# Fitting a minibinder to a Lar family protein from Dorea

How can one small protein complement a surface that is greasy in one place and polar right beside it? The target, a Lar family restriction alleviation protein from Dorea, presents strands bearing aromatic rings, a threonine-rich stretch and scattered charges. Burying the rings is generally favorable, but polar groups taken out of water need new partners.

The target sequence is: MKYSERLKPCPFCGKKAEFRTNTTGTNGENFKYRFNIRCRNCGMNSSHIYGVEITFRNGDFVIIEDESDKAVEEWNRRAEDGKTD

The starting minibinder, of 94 residues, is: QVAVKNLGSDIDLNKEKAYELLKLLEKSKFVEISFSDLDFEKLQPISLIRYKGKLVAIYLDYEENSLLVNVEVGGKHFAKIFPKDSEVYKLVVN

Here is the predicted structure of the unmutated complex.
Amino acid sequence: MKYSERLKPCPFCGKKAEFRTNTTGTNGENFKYRFNIRCRNCGMNSSHIYGVEITFRNGDFVIIEDESDKAVEEWNRRAEDGKTD
Amino acid sequence: QVAVKNLGSDIDLNKEKAYELLKLLEKSKFVEISFSDLDFEKLQPISLIRYKGKLVAIYLDYEENSLLVNVEVGGKHFAKIFPKDSEVYKLVVN
């Protein structure tokens, strides 16, 4: 399931949420970025800023850190607690 | 020997499409940039390609409905924007 499809509506206004990149870094060996989840309408942000870090080793990409699933789970928990419909 | 990693996006770029993309990128004129010049608030990383010492980072630009492609090689960054009507955009975004 696509990440955009896994996000429940904003707990404040009920509109669609999205992943929003905050920072990105690369030096040819590591690719990393930090992101949050944000409501498209009211601008409500997830409670945390999350990270992804990927490196390249032995001819393939290797995940060092990927908090994408954690971010979705935490956003959706708040959405369930604060239903707007 | 191409490596591809899709970054939690709706894009499912495979090795065959990545080779096609790399050929199109070789024909394209890129501009050297500072990485800090990129406005990441409107860009979502969607795929990474590694080939022959180059890292190609592909971003979706939600506001312009376009792709920004950043090529890193030898510690330098090169970028080009590919609009919705480009072959590059159509190849990446089905």

Each round alters the binder and is judged against the best design so far. All structures and outcomes here are model predictions, untested by experiment.

## The hydrophobic patch and the threonine-rich stretch

What happens with leucine in place of Lys5 and asparagine in place of His77? Predicted binding is stronger, and both are carried forward. Leu5 keeps contact with target Phe61 while trading Ile63 for Ile54. Asn77 hydrogen-bonds to the backbone and side chain of target Thr26, which histidine only grazes. This round alone cannot divide the credit.

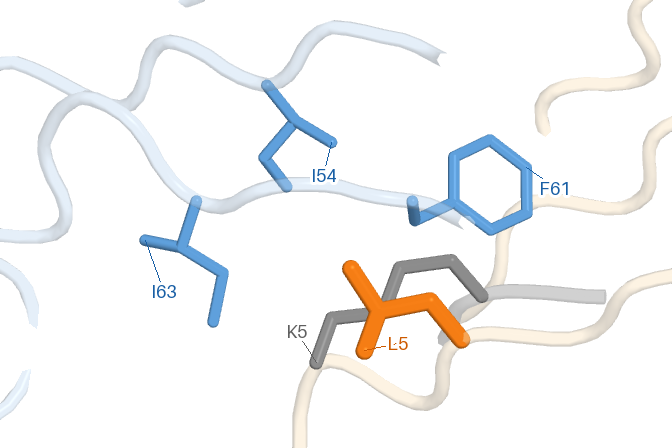
Leucine in place of Lys5 near target Ile54, Phe61 and Ile63, with the old side chain gray, the new one orange and target residues blue. The close-ups each come from a single predicted structure, whose polar contacts are dashed; the text follows the consensus of the predictions, so the two can differ.

What about tyrosine in place of Phe40? It is predicted to be tolerated, and phenylalanine stays. Tyrosine keeps the contacts with target Thr21 and Thr24, reaches Asn22 and Thr23, and hydrogen-bonds to the Asn22 backbone. The added contacts bring no evident gain.

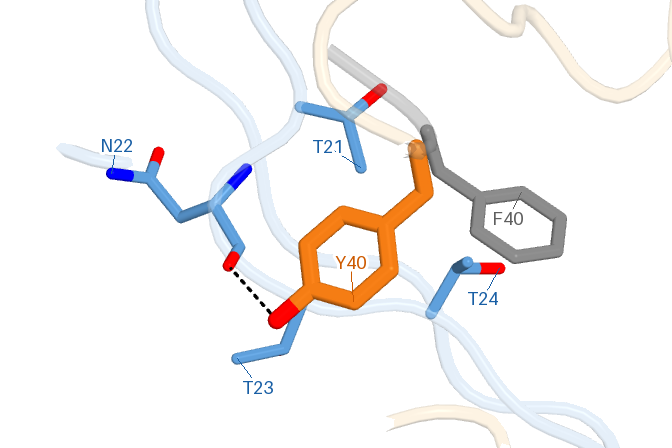
Tyrosine in place of Phe40, beside target Thr21 through Thr24.

How does lysine fare in place of Pro45? It is predicted to be severely damaging and is dropped. Proline, in the second strand, rests against target Phe31 and Tyr33, whereas the variant has no reliably modelled placement. A flexible, charged chain probably suits these rings poorly.

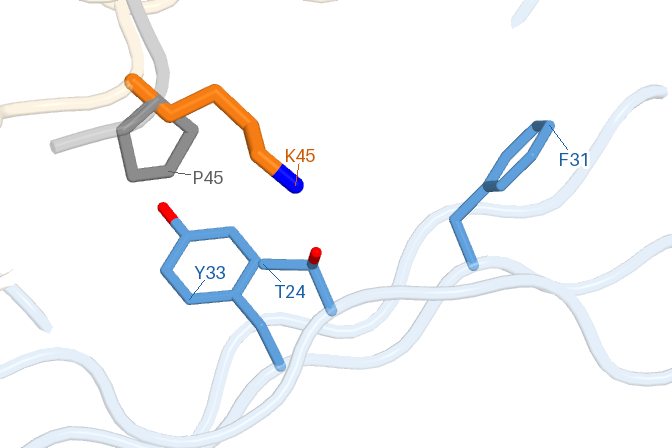
Lysine in place of Pro45, with target Thr24, Phe31 and Tyr33.

What if lysine returns in place of Leu5? The predicted effect is positive, and lysine is kept. This first-strand residue now spans target Ile54, Phe61 and Ile63, presumably using its long hydrocarbon stem. Nearby, binder Gly8 and Asp10 gain hydrogen bonds to target Tyr3 and Ser4. Only Asn77 now differs from the start, so it accounts for the progress to this point.

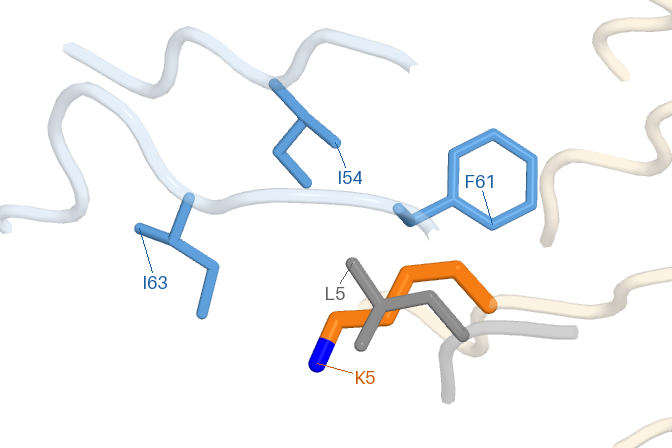
Lysine in place of Leu5, with target Ile54, Phe61 and Ile63.

What does arginine do in place of Ala57, in the third strand? Predicted binding is much weaker, so alanine remains. Alanine scarcely reaches target Thr26, while arginine lies against Phe31. However, binder Gly8 loses its backbone bond and binder Arg50 its salt bridge to target Glu29, suggesting that the bulky cation disturbs the wider fit.

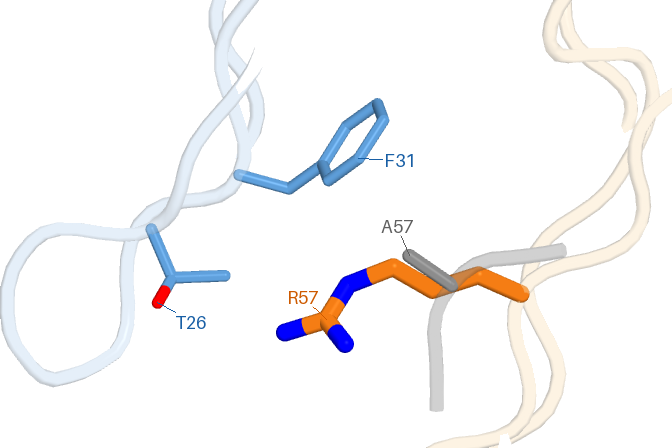
Arginine in place of Ala57, with target Thr26 and Phe31.

## The charged residues and their neighbors

Does charge reversal matter, with lysine in place of Glu41? Predicted binding is essentially unchanged, and glutamate stays. This loop position loses its salt bridge to target Arg20 but still touches that residue, so the ion pair seems to contribute little.

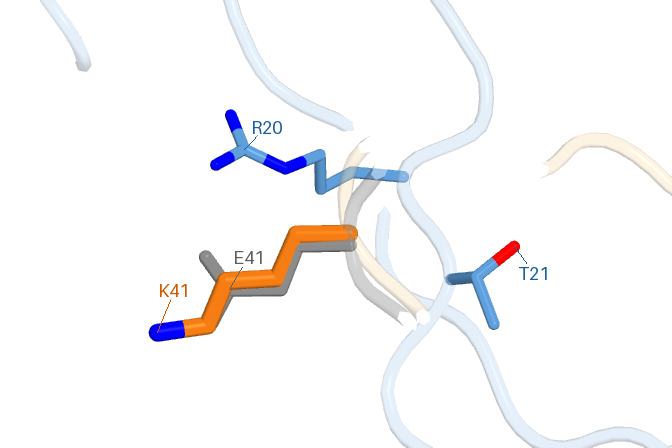
Lysine in place of Glu41, with target Arg20 and Thr21.

What follows from leucine in place of Phe40 and lysine in place of Leu43? The pair greatly underperforms in silico and is discarded. Beforehand, Phe40 lies along target Asn22 to Thr24, and the Leu43 backbone hydrogen-bonds to target Thr21. Afterward, no dependable complex emerges to show which replacement is responsible.

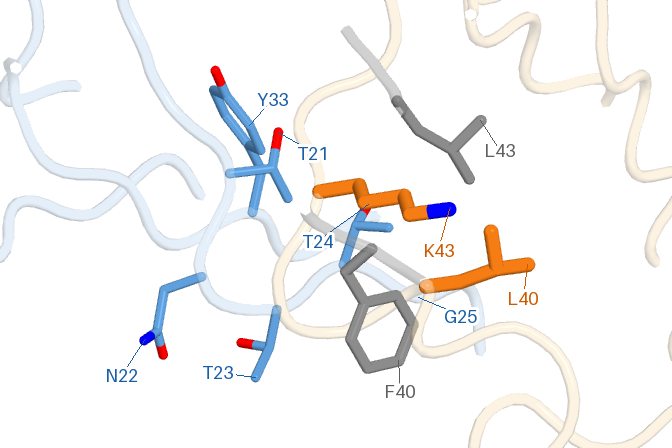
Leucine in place of Phe40 and lysine in place of Leu43, laid onto the earlier design's pose, with target Thr21 through Gly25 and Tyr33.

And lysine in place of both Arg50 and Tyr62? This is predicted to be advantageous and becomes the best design so far. Like arginine, Lys50 pairs with target Glu29 and leans on Phe56 and Phe61. In a loop where tyrosine has no lasting contact, Lys62 forms a salt bridge with target Glu18.

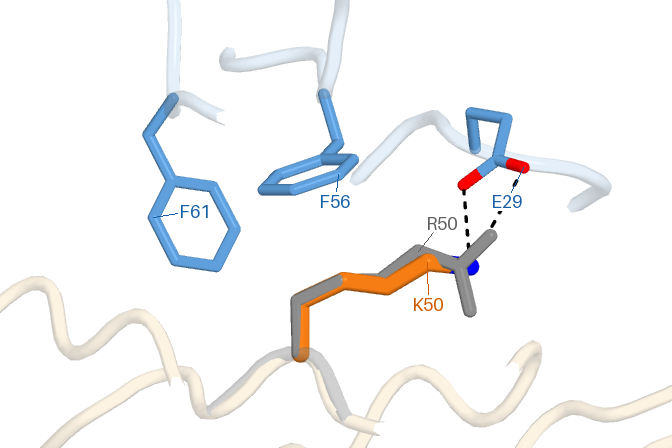
Lysine in place of Arg50, with target Glu29, Phe56 and Phe61.

What comes of tyrosine in place of Lys5 and glutamine in place of Leu43? The predicted effect is strongly negative, and neither is kept. The original residues engage the target's hydrophobic patch and Thr21, but the variant cannot be placed with confidence. Leu43 is again a suspect, though its effect is not isolated.

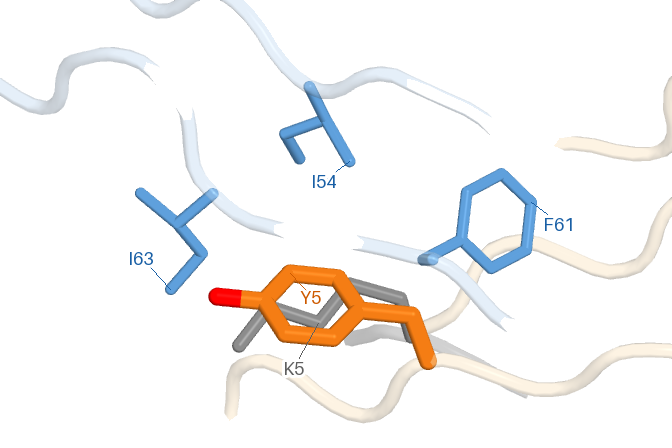
Tyrosine in place of Lys5, with target Ile54, Phe61 and Ile63.

## The binder's loops

What does leucine in place of Phe40 do alone? It is predicted to be tolerated, and is not adopted. Contact shifts from target Thr24 to Thr23. This points to lysine at binder position 43 as the likelier cause of the earlier pair's damage, although the background has since changed.

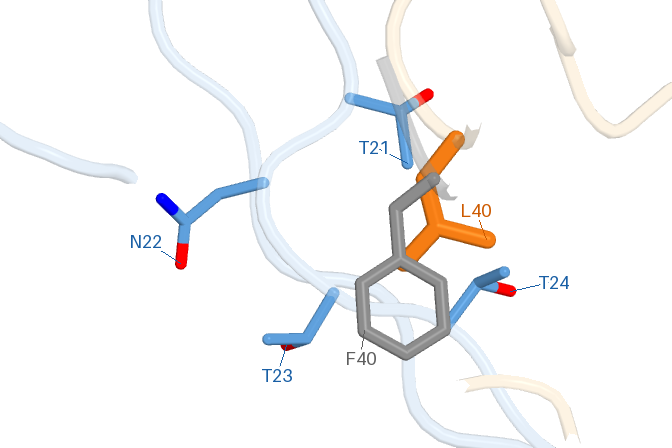
Leucine in place of Phe40, beside target Thr21 through Thr24.

What if tyrosine returns in place of Lys62? Predicted binding is weaker, so lysine stays. The salt bridge to target Glu18 disappears, and tyrosine finds no stable partner. This single replacement shows that Lys62 matters in the model, probably through its charge.

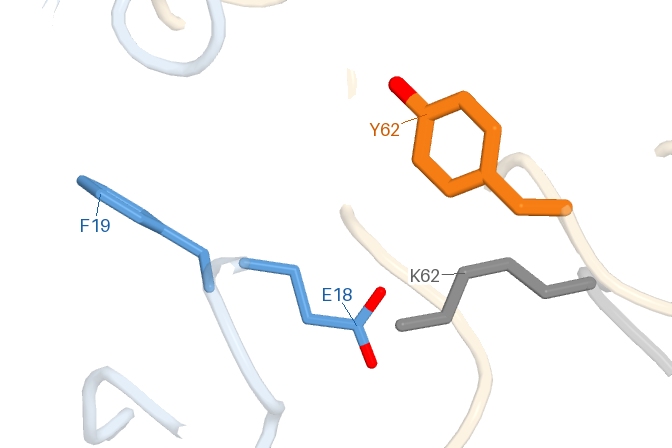
Tyrosine in place of Lys62, with target Glu18 and Phe19.

How about proline in place of Asp10 and serine in place of Asn77? The predicted effect is neutral, and neither is carried forward. Proline exchanges hydrogen bonds to target Lys2 and Ser4 for contact with Met1, and serine gives up the bonds to target Thr26. Binder Glu72 gains a bond to that threonine, which may compensate.

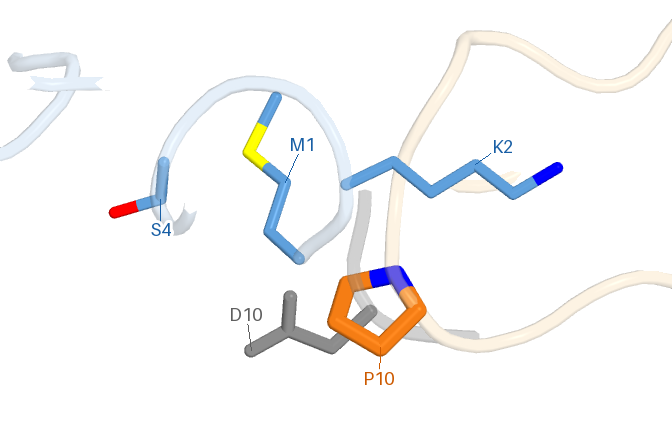
Proline in place of Asp10, with target Met1, Lys2 and Ser4.

What results from leucine in place of Lys5 together with lysine in place of Phe35? Predicted binding is far weaker, and both are dropped. Leucine again loses target Ile63, and Lys35 only brushes target Gly25, where the ring had rested. The bonds to target Tyr3 and Ser4 also vanish. Leucine has already trailed lysine at position 5, so Lys35 cannot be assigned all the blame.

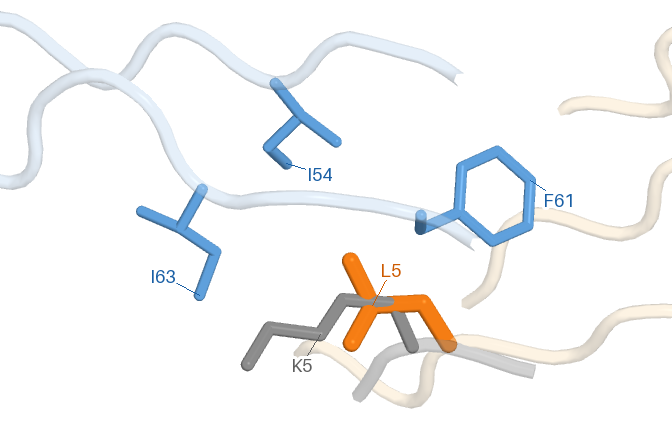
Leucine in place of Lys5, with target Ile54, Phe61 and Ile63.

How does histidine fare in place of Phe40? It outperforms the best design so far in silico and is kept. Histidine retains contact with target Thr24, adds Thr23 and hydrogen-bonds to the Thr24 backbone. Binder Glu72 also gains a bond to the backbone of target Glu29. Since tyrosine adds a hydrogen bond without benefit, the smaller ring's geometry may matter more than polarity alone.

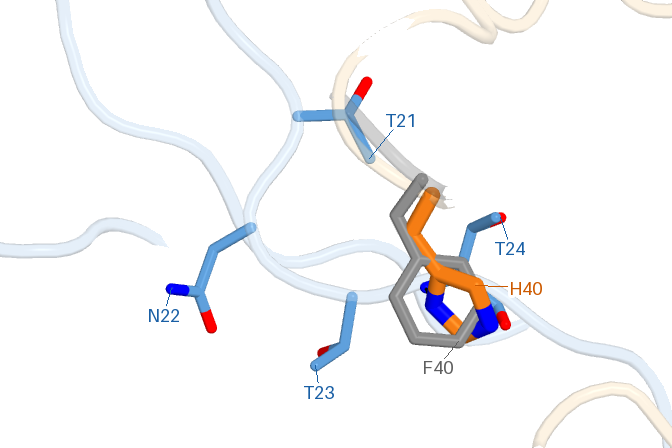
Histidine in place of Phe40, beside target Thr21 through Thr24.

## The binder's strands and adjoining loops

What about tyrosine in place of Gly8 and valine in place of Tyr59? The pair is predicted to be very damaging and is set aside. Tyr8 touches target Tyr3, Phe19 and Ser68 and hydrogen-bonds to Asp69, but forfeits glycine's backbone pairing with Tyr3. Val59 loses both packing and a hydrogen bond with target Thr24. Either loss could outweigh the new contacts.

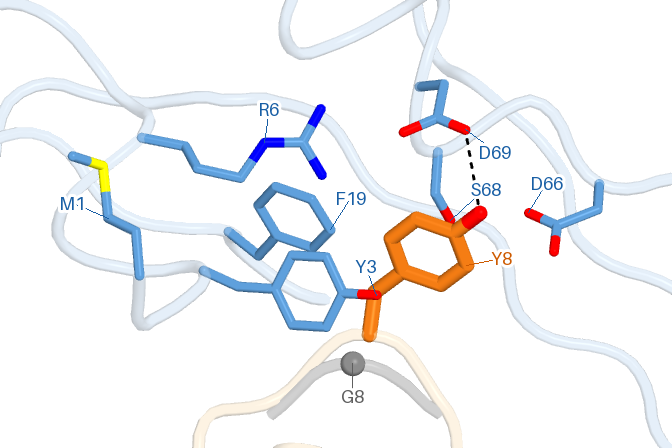
Tyrosine in place of Gly8, with target residues including Tyr3, Phe19, Ser68 and Asp69.

What happens with methionine in place of Lys5 and aspartate in place of Lys50? The design underperforms badly in silico, and both lysines stay. Methionine keeps the same hydrophobic partners, while Asp50 puts a negative charge beside target Glu29, where there had been a salt bridge. Repulsion is a plausible cause, but the replacements are not separated, and the bonds to target Tyr3 and Ser4 are lost too.

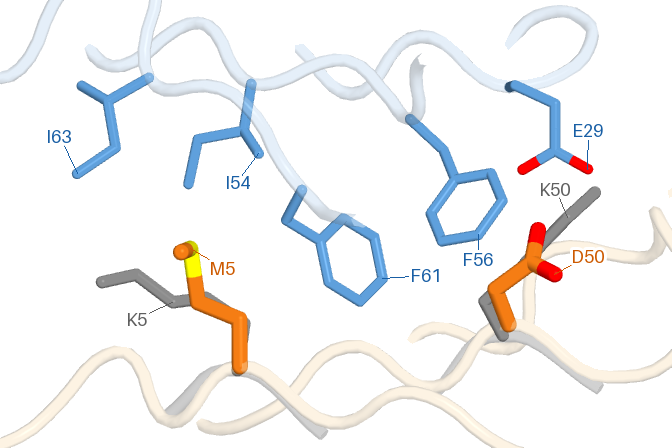
Methionine in place of Lys5 and aspartate in place of Lys50, with target Glu29, Ile54, Phe56, Phe61 and Ile63.

And glycine in place of Pro45 with phenylalanine in place of Lys62? The predicted effect is sharply negative, and neither is retained. Glycine makes a backbone hydrogen bond to target Thr21 but gives up proline's contacts with Phe31 and Tyr33. Phe62 touches target Glu18 and Arg40 and bonds to the latter through its backbone, yet cannot form the salt bridge. Both positions have proved sensitive singly, so both may contribute.

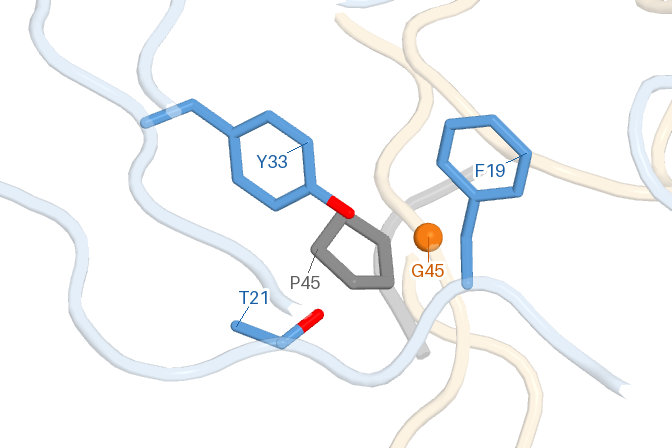
Glycine in place of Pro45, with the old binder laid onto the new pose, near target Phe19, Thr21 and Tyr33.

## The whole interface

The best design overall carries histidine in place of Phe40, lysine in place of both Arg50 and Tyr62, and asparagine in place of His77. It far outperforms the start in silico, and its interface is predicted with confidence.

Its sequence is: QVAVKNLGSDIDLNKEKAYELLKLLEKSKFVEISFSDLDHEKLQPISLIKYKGKLVAIYLDKEENSLLVNVEVGGKNFAKIFPKDSEVYKLVVN

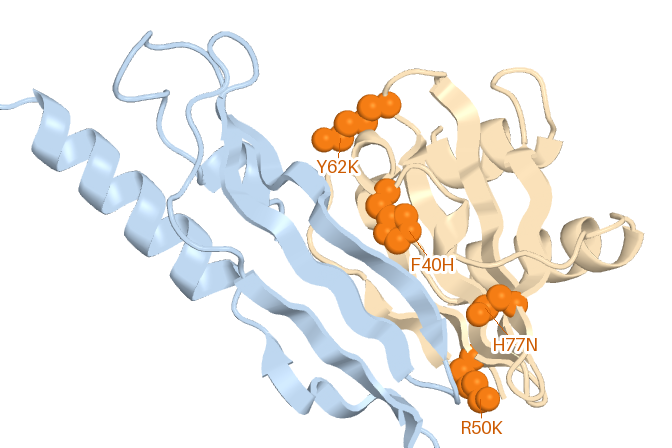
The final complex, with the target pale blue, the binder pale orange and side chains that differ from the start as orange spheres.

So what does this target want? Over its hydrophobic patch, the predictions favor compact Pro45 against target Phe31 and Tyr33, and the long stem of Lys5 across target Ile54, Phe61 and Ile63. Binder Ala3, Leu48 and Leu55 complete this cover, though they are never varied.

Around the patch, the predictions favor well-placed polar groups: binder His40 at target Thr24, binder Asn77 at target Thr26, and positive side chains at binder positions 62 and 50, facing target Glu18 and Glu29. Binder position 40 also accepts leucine or larger rings, and position 41 accepts either charge.

They disfavor long cations at binder positions 45 and 57. On the less certain evidence of paired replacements, they also disfavor an acid at position 50 and the loss of binder Gly8, Phe35, Leu43 or Tyr59. Several damaging variants lose the backbone bond to target Tyr3, so preserving the existing fit appears more useful than simply adding contacts.